Substitutions in a minibinder against a CinA C-terminal domain-containing protein from Pseudomonadota

Target sequence: MQTDLALTQQLIKLLKKHKFKVATAESCTGGMLAALLTTYSGSSTWFERGWVTYSNAAKIAELNVAEALINKHGAVSAEVASKMAEGALTASYADLSIAITGIAGPSGGTQEKPVGLVYFAFSMPDKPTSTICKNLTGSRSQIRFMACCEALQGAIDKFKV

Starting minibinder sequence: DKEEDKLVKFVLILVKKYGLDEKKVKKVIKEFDPNDLKSVKAGMKVFIELMDKLDEKGDDENLEKAQNVFSKLYVLKREAERELENQ

Here is the predicted structure of the unmutated complex.
């Protein structure tokens, strides 16, 4: 069953307008963002590739995230999200990469990094990588869904101003 | 109009069915203004609670409908935020 999201349609329109391809680097969302971006036929026009780097080892091996960076800041951090997005951009032919790392719960949170803490990063060639941090609420399923919404909106914002 | 009435009915039926605060939700609906950030955020909060309950009860069909509405509310929220940033 296919979810028809206004956010997805908006981003696809912008990607097509600018002839951009997007790559995704997902952790807690488990491939949901890539699935949304490939909802419609012809998606190879705007979707280049995606990674689901659910473990630290995968982030290191697939996206070239330094182990020391994960050890210092944790996998759920602006620093790791940035390197995930940069790794995805470098390893693909995309014009925009979107990274998501966070704590979808119901377990895995701490006082410092609670369930619902999610970092996003957006990388484009020759531009500084930008990051966003959100504290999302709800069940695991809802946190993962809202993280996709935040990622879609953050990507849309890269085409504004 | 007919589409707004259908959405309101959808929300209120499910709020009542799953034991959410019907009086609070009716107030949010009555005060809803798509151009007002606080109003849109209140609507989003209602849908977060509704989606959580629908997921918990395995009501996948209504969960998908609620997610679609939430995505539209998300667009409205960001539009309102951008207007405030430009003031």
């Amino acid at each position: 069953m296919q979810t028809d999201l206004a956010l997805t349609q908006q981003l696809i329109k912008l990607l097509k307008k600018h002839k951009f391809k997007v790559a995704t680097a997902e952790s807690c969302t488990g491939g949901m963002l890539a699935a949304l971006l490939t909802t419609y036929s012809g998606s190879s026009t705007w979707f280049e590739r995606g990674w689901v780097t659910y473990s630290n080892a995968a982030k290191i091996a697939e996206l070239n995230v330094a182990e020391a960076l994960i050890n210092k800041h944790g996998a759920v951090s602006a620093e790791v999200a940035s390197k995930m997005a940069e790794g995805a951009l470098t390893a693909s032919y995309a014009d925009l990469s979107i990274a998501i790392t966070g704590i979808a719960g119901p377990s895995g949170g701490t006082q410092e990094k609670p369930v619902g803490l999610v970092y996003f990063a957006f990388s484009m060639p020759d531009k500084p990588t930008s990051t966003i941090c959100k504290n999302l609420t709800g069940s695991r399923s809802q946190i993962r869904f809202m993280a996709c919404c935040e990622a879609l909106q953050g990507a849309i914002d890269k085409f504004k101003v | 109009d007919k589409e707004e009435d259908k959405l309101v009915k959808f929300v209120l039926i499910l709020v009542k069915k799953y034991g959410l605060d019907e009086k609070k939700v009716k107030k949010v609906i009555k005060e809803f203004d798509p151009n007002d950030l606080k109003s849109v955020k209140a609507g989003m909060k209602v849908f977060i609670e509704l989606m959580d309950k629908l997921d918990e009860k395995g009501d996948d069909e209504n969960l998908e409908k609620a997610q679609n509405v939430f995505s539209k509310l998300y667009v409205l929220k960001r539009e309102a935020e951008r207007e405030l940033e430009n003031q």

The site combines the target's N-terminal segment with a C-terminal helix and the loop preceding it. Binder helix 4 lies against the hydrophobic Leu5, Leu7, Phe145, Met146 and Cys149, while helix 3 reaches Ser139 and Gln142. Target residues cited fall within 1–10 and 137–160; all others are the binder's. Structures and binding outcomes alike are computed, not measured. Each candidate is made from, and compared with, the best design so far, called the template.

(1) Phe70Asp+Tyr74Arg. Phe70 rests on target Phe145, Met146 and Cys149; Tyr74 contacts Leu7, Cys149 and Gln153 and hydrogen-bonds to Glu150. The candidate is a far poorer predicted binder. No reliable complex emerges. Replacing aromatic rings with charges on a largely nonpolar surface is probably costly, although the substitutions cannot be judged separately.

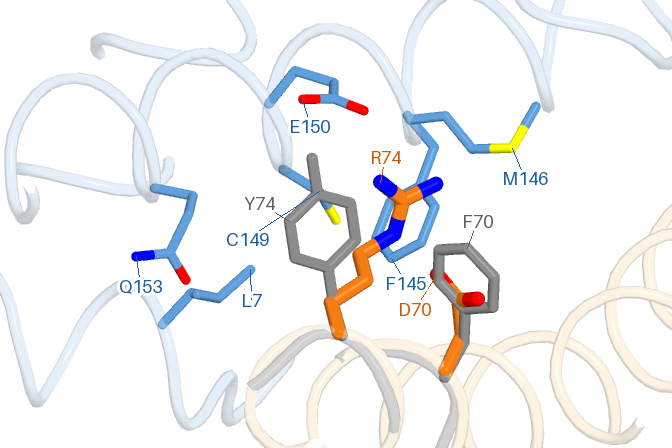
Phe70Asp+Tyr74Arg overlaid on the template's pose near target Leu7, Phe145, Met146 and Glu150, with old side chains gray, new ones orange and target residues blue. Dashes in these pictures mark polar contacts in a single prediction; the text goes by what most predictions agree on, which may be fewer bonds.

(2) Asp52Lys. Asp52, on helix 3, hydrogen-bonds to target Ser139, including its backbone. The substitution is predicted to be neutral. Residue 52 now makes a backbone hydrogen bond with Gln142, as does Ile48, and Gln67 bonds to the Gln2 backbone, while Met51 leaves Gln142. Gains and losses appear to cancel.

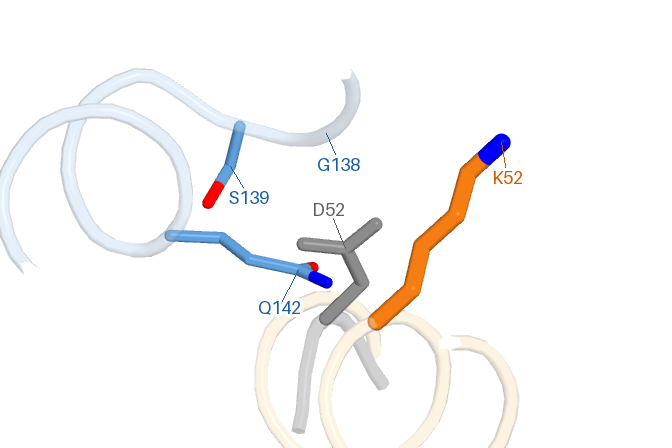
Asp52Lys beside target Gly138, Ser139 and Gln142.

(3) Ile48Asp+Arg78Asn+Ala80Thr. Ile48 lies against target Met146, Arg78 contacts Gln153 and forms a salt bridge with Asp157, and Ala80 has no persistent partner. This candidate is predicted to bind better and becomes the template. Asn78 hydrogen-bonds to Gln10 and Gln153, Asp48 only grazes Met146, and Thr80 stays off the target. Asp55 gains contacts with the Ser139 backbone and Gln142, and Gln67 bonds to Gln142, whereas Asp52 releases Ser139. A short amide plausibly suits the neighboring glutamines, but no substitution is isolated.

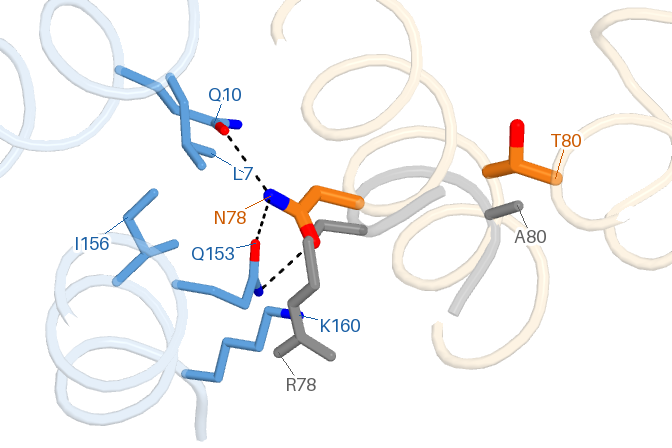
Arg78Asn and Ala80Thr near target Gln10, Gln153 and Ile156, with the old binder overlaid on the new pose.

(4) Val75Gln. Val75, on helix 4, nestles against target Ala6, Leu7 and Gln10. The substitution is expected to reduce affinity sharply. The complex can no longer be modeled with confidence, suggesting that this spot favors a compact nonpolar group over a longer polar one.

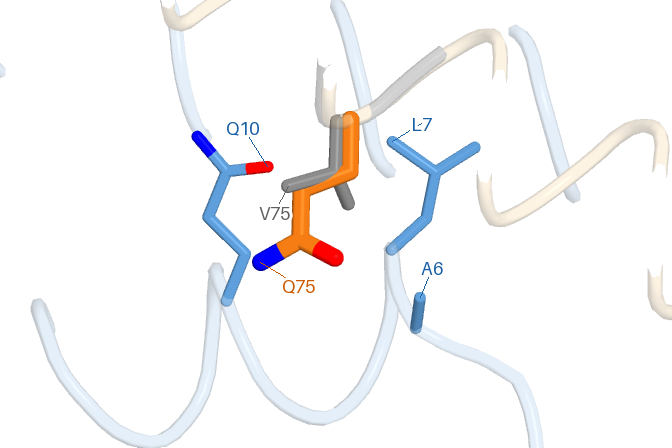
Val75Gln beside target Ala6, Leu7 and Gln10.

(5) Phe70Met+Lys72Phe+Lys77Asp. Phe70 contacts target Met146, while Lys72 and Lys77 merely brush Ala6 and Gln153, respectively. The combination is predicted to be strongly deleterious. Its placement is uncertain. Loss of the ring at 70 may contribute, but so may either lysine replacement.

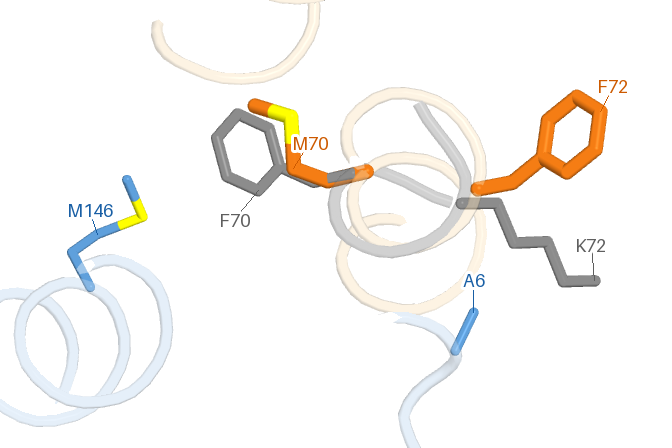
Phe70Met and Lys72Phe overlaid on the template's pose near target Met146 and Ala6.

(6) Asn68Tyr+Phe70Trp. Asn68 skims target Gln2, Asp4 and Leu5, and Phe70 sits on Met146. Predicted binding is essentially unchanged. Tyr68 rests on Gln2 and Trp70 spans Phe145, Met146 and Cys149, but Asp55 loses the Ser139 backbone, and both it and Gln67 lose Gln142. A larger ring seems to fit at 70, with the added packing perhaps offset by these losses.

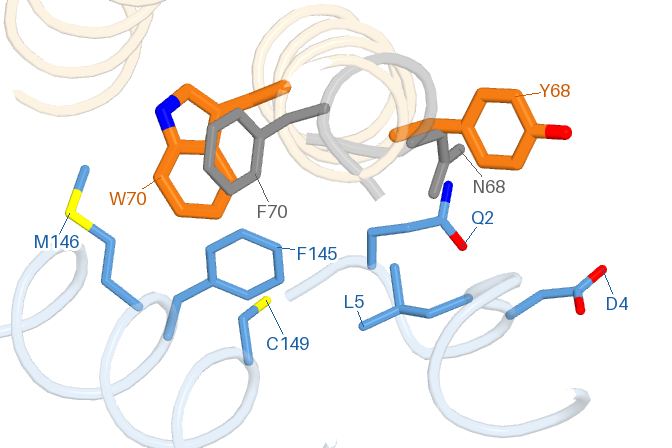
Asn68Tyr+Phe70Trp with target Gln2, Leu5, Phe145, Met146 and Cys149.

(7) Gln67Arg. Gln67, on helix 4, hydrogen-bonds to target Gln142 and leans on Phe145. The candidate is predicted to bind about as well as the template, which is retained. Arg67 keeps these contacts, and its longer side chain also bonds to Ser141. Asp55, however, loses its bond to the Ser139 backbone, possibly cancelling the gain.

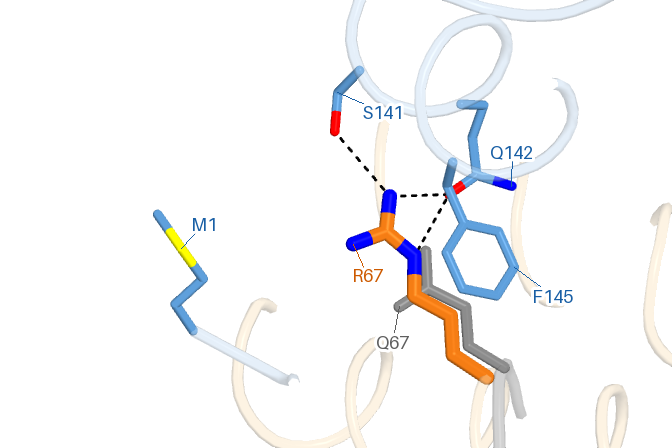
Gln67Arg with target Ser141, Gln142 and Phe145.

(8) Ser71Ala+Lys72Arg+Glu81Met. Ser71 contacts target Leu5 and hydrogen-bonds to the backbone of Ala6 and Leu7. Lys72 is marginal to Ala6, and Glu81 forms a salt bridge with Lys160. A large reduction in affinity is expected. Ala71 still meets Leu5 but has no hydroxyl for the backbone, Met81 loses the salt bridge, and Arg72 remains peripheral. Either polar loss could be responsible.

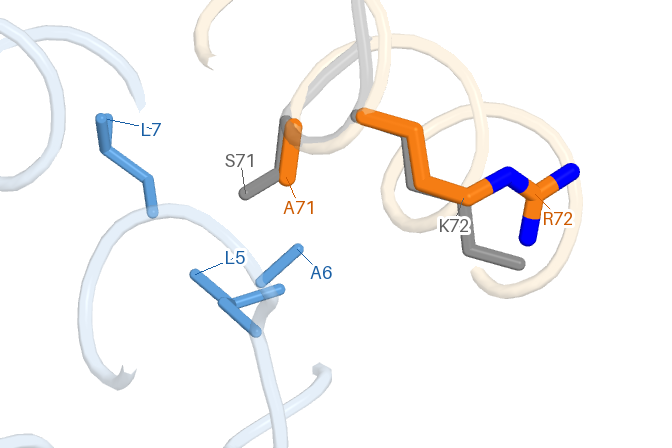
Ser71Ala and Lys72Arg beside target Leu5, Ala6 and Leu7.

(9) Ser71Met. This substitution alone replaces the serine that bonds to the target's Ala6 and Leu7 backbone. The result is a much poorer predicted binder. Met71 lies on Phe145 instead, the binder shifts, and Asp55 loses Ser139 and Gln142. Arg82 gains a salt bridge with Asp157 but approaches the like-charged Lys160. Taken with candidate 8, this suggests that position 71 needs a small hydrogen-bonding side chain.

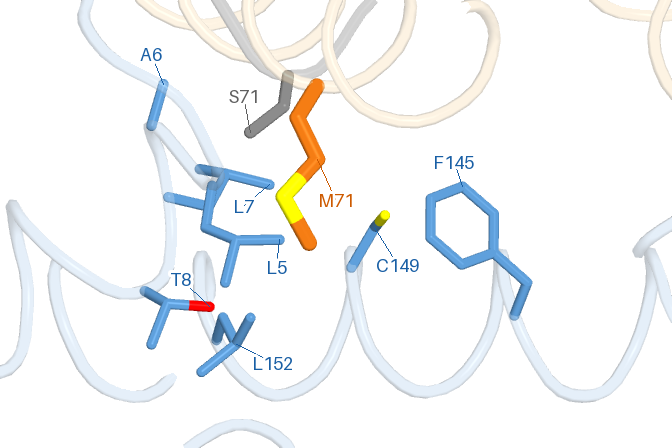
Ser71Met with target Leu5, Ala6, Leu7 and Phe145.

(10) Asp55Ala+Glu64Tyr. Asp55, on helix 3, hydrogen-bonds to target Ser139 and contacts Gln142; Glu64 only grazes Met1 and Gln2. The pair is predicted to bind far worse. Ala55 scarcely reaches Ser141, and Tyr64 lies on Met1. In a shifted pose, Asp52 picks up Ser139, but Val75 and Asn78 lose Gln10. The carboxylate at 55 may help hold the binder in register, though Tyr64 could share responsibility.

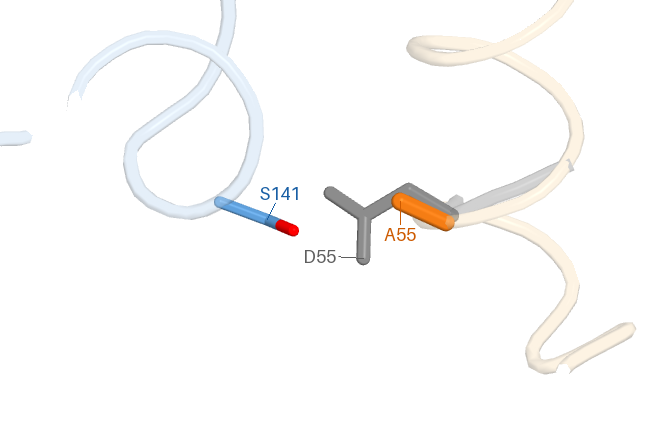
Asp55Ala near target Ser141, with the old binder overlaid on the new pose.

(11) Leu20Val+Met51Phe+Val75Thr. Leu20, in a loop, makes no lasting target contact; Met51 lightly touches Gln142, Phe145 and Met146; Val75 sits against Ala6, Leu7 and Gln10. Predicted affinity falls steeply. No dependable pose is found. Threonine resembles valine in shape, so its polarity may be unwelcome, as with Gln75, but the other substitutions could equally disturb the fold or interface.

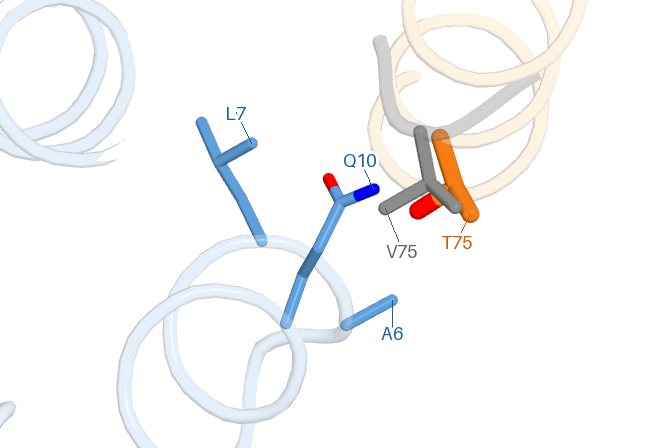
Val75Thr overlaid on the template's pose near target Ala6, Leu7 and Gln10.

(12) Gln67Arg+Arg82Lys. Gln67 engages target Gln142 and Phe145, whereas Arg82 has no stable partner. Together the substitutions are expected to enhance affinity, and both pass into the template. Arg67 again adds a bond to Ser141, and this time Asp55 keeps the Ser139 backbone. Since Gln67Arg alone is predicted to be neutral, Arg82Lys appears to matter, by itself or in combination. Lys82 makes no steady target contact that would explain why.

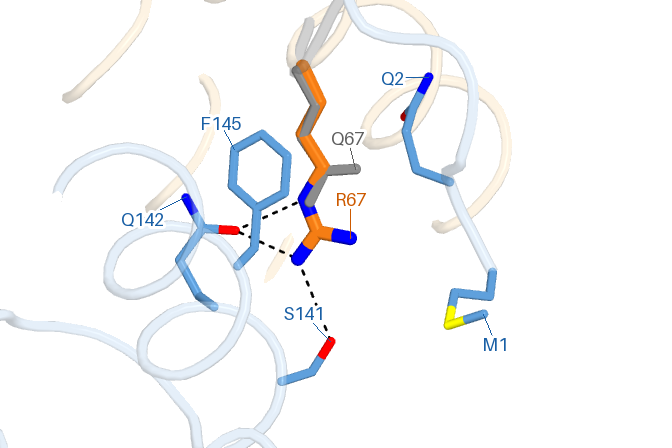
Gln67Arg near target Gln2, Ser141, Gln142 and Phe145.

(13) Met51Gln+Asp55Ser+Glu64Lys. Met51 skims target Gln142, Phe145 and Met146, Asp55 bonds to Ser139, and Glu64 brushes Gln2. The set is predicted to be highly deleterious. The binder has no well-defined placement. Serine may be too short to replace the Asp55 carboxylate, although added polarity at 51 and charge reversal at 64 are also possible causes.

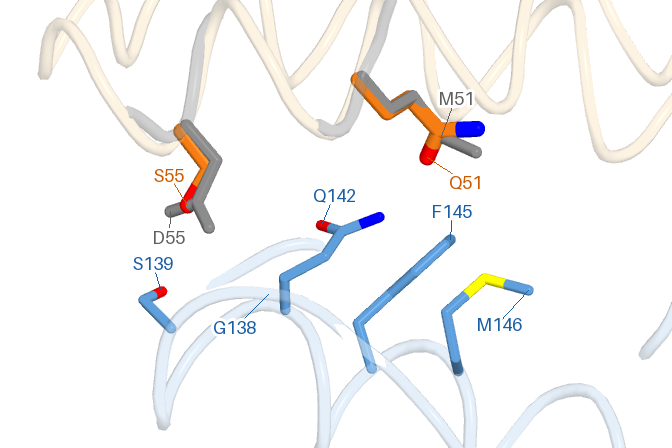
Met51Gln and Asp55Ser overlaid on the template's pose near target Ser139, Gln142, Phe145 and Met146.

(14) Arg67Asn+Phe70Tyr+Glu81Asp. Arg67 bonds to target Ser141 and Gln142 and lies on Phe145, Phe70 contacts Met146, and Glu81 pairs with Lys160. This candidate is predicted to bind much worse. Without a trustworthy pose, the cause is unresolved: the shorter Asn67 and Asp81 may miss their partners, and Tyr70 may bring a hydroxyl into nonpolar surroundings.

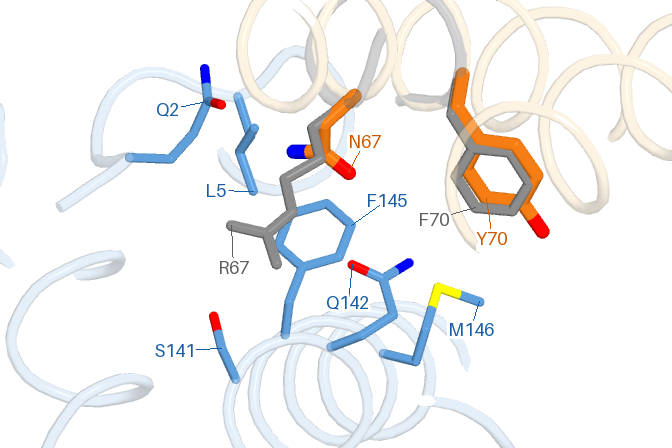
Arg67Asn and Phe70Tyr overlaid on the template's pose near target Ser141, Gln142, Phe145 and Met146.

(15) Asp55Lys. Asp55 hydrogen-bonds to target Ser139, including its backbone. Reversing its charge is expected to reduce affinity greatly. No convincing complex is obtained. The lysine side chain cannot accept hydrogen bonds, and this isolated substitution, consistent with the alanine and serine candidates, points to a need for a carboxylate here.

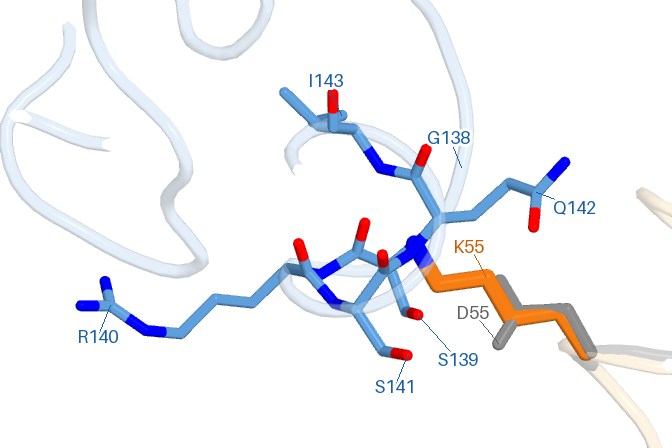
Asp55Lys overlaid on the template's pose near target Ser139, Arg140, Ser141 and Gln142.

(16) Lys72Gln. Lys72, on helix 4, makes only glancing contact with target Ala6. The substitution is predicted to be neutral and is not carried forward. Gln72 is just as peripheral, so the positive charge probably contributes little.

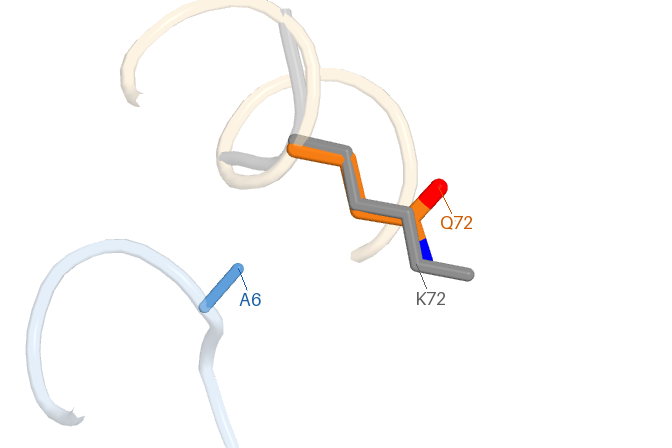
Lys72Gln beside target Ala6.

(17) Asp52Lys. In this template, Asp52 only grazes target Thr137, Gly138 and Gln142. The candidate is a better predicted binder and becomes the template. Lys52 lies against Thr137 and hydrogen-bonds to it, while Asp55 loses the Ser139 backbone but keeps a bond to that residue. Unlike in candidate 2, position 52 has no Ser139 bonds to give up, which may explain why the longer side chain now helps.

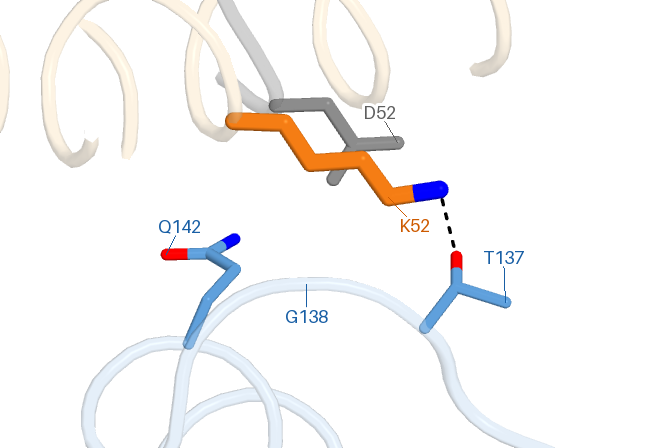
Asp52Lys with target Thr137, Gly138 and Gln142.

Candidate 17 is the best design overall and is predicted to bind far better than the starting minibinder. It carries Ile48Asp+Asp52Lys+Gln67Arg+Arg78Asn+Ala80Thr+Arg82Lys, and its interface is modeled with confidence.

Final minibinder sequence: DKEEDKLVKFVLILVKKYGLDEKKVKKVIKEFDPNDLKSVKAGMKVFDELMKKLDEKGDDENLEKARNVFSKLYVLKNETEKELENQ

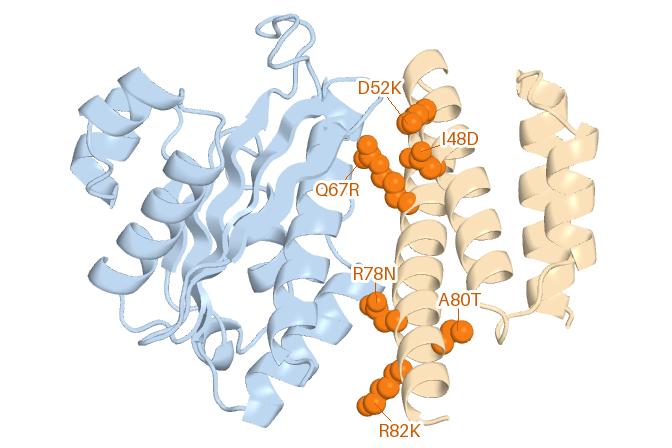
The final complex, with the target pale blue, the binder pale orange and side chains that differ from the start as orange spheres.

Against this target, the predictions favor nonpolar packing from helix 4, held in place by hydrogen bonds. Single substitutions give the clearest evidence, supporting a small hydroxyl side chain at binder position 71 for the Ala6 and Leu7 backbone, a compact hydrophobe at 75 against Ala6, Leu7 and Gln10, and aspartate at 55 for Ser139. Evidence from combinations supports a nonpolar aromatic at 70 over Met146, tyrosine at 74 between Leu7 and Glu150, asparagine at 78 for Gln10 and Gln153, and glutamate at 81 for Lys160. Depending on the surrounding sequence, the predictions also favor arginine at 67, reaching Ser141 and Gln142, and lysine at 52, reaching Thr137. They disfavor bulk or loss of the hydroxyl at 71, polarity at 75, removal or reversal of the charge at 55, and charged replacements for the rings at 70 and 74 together.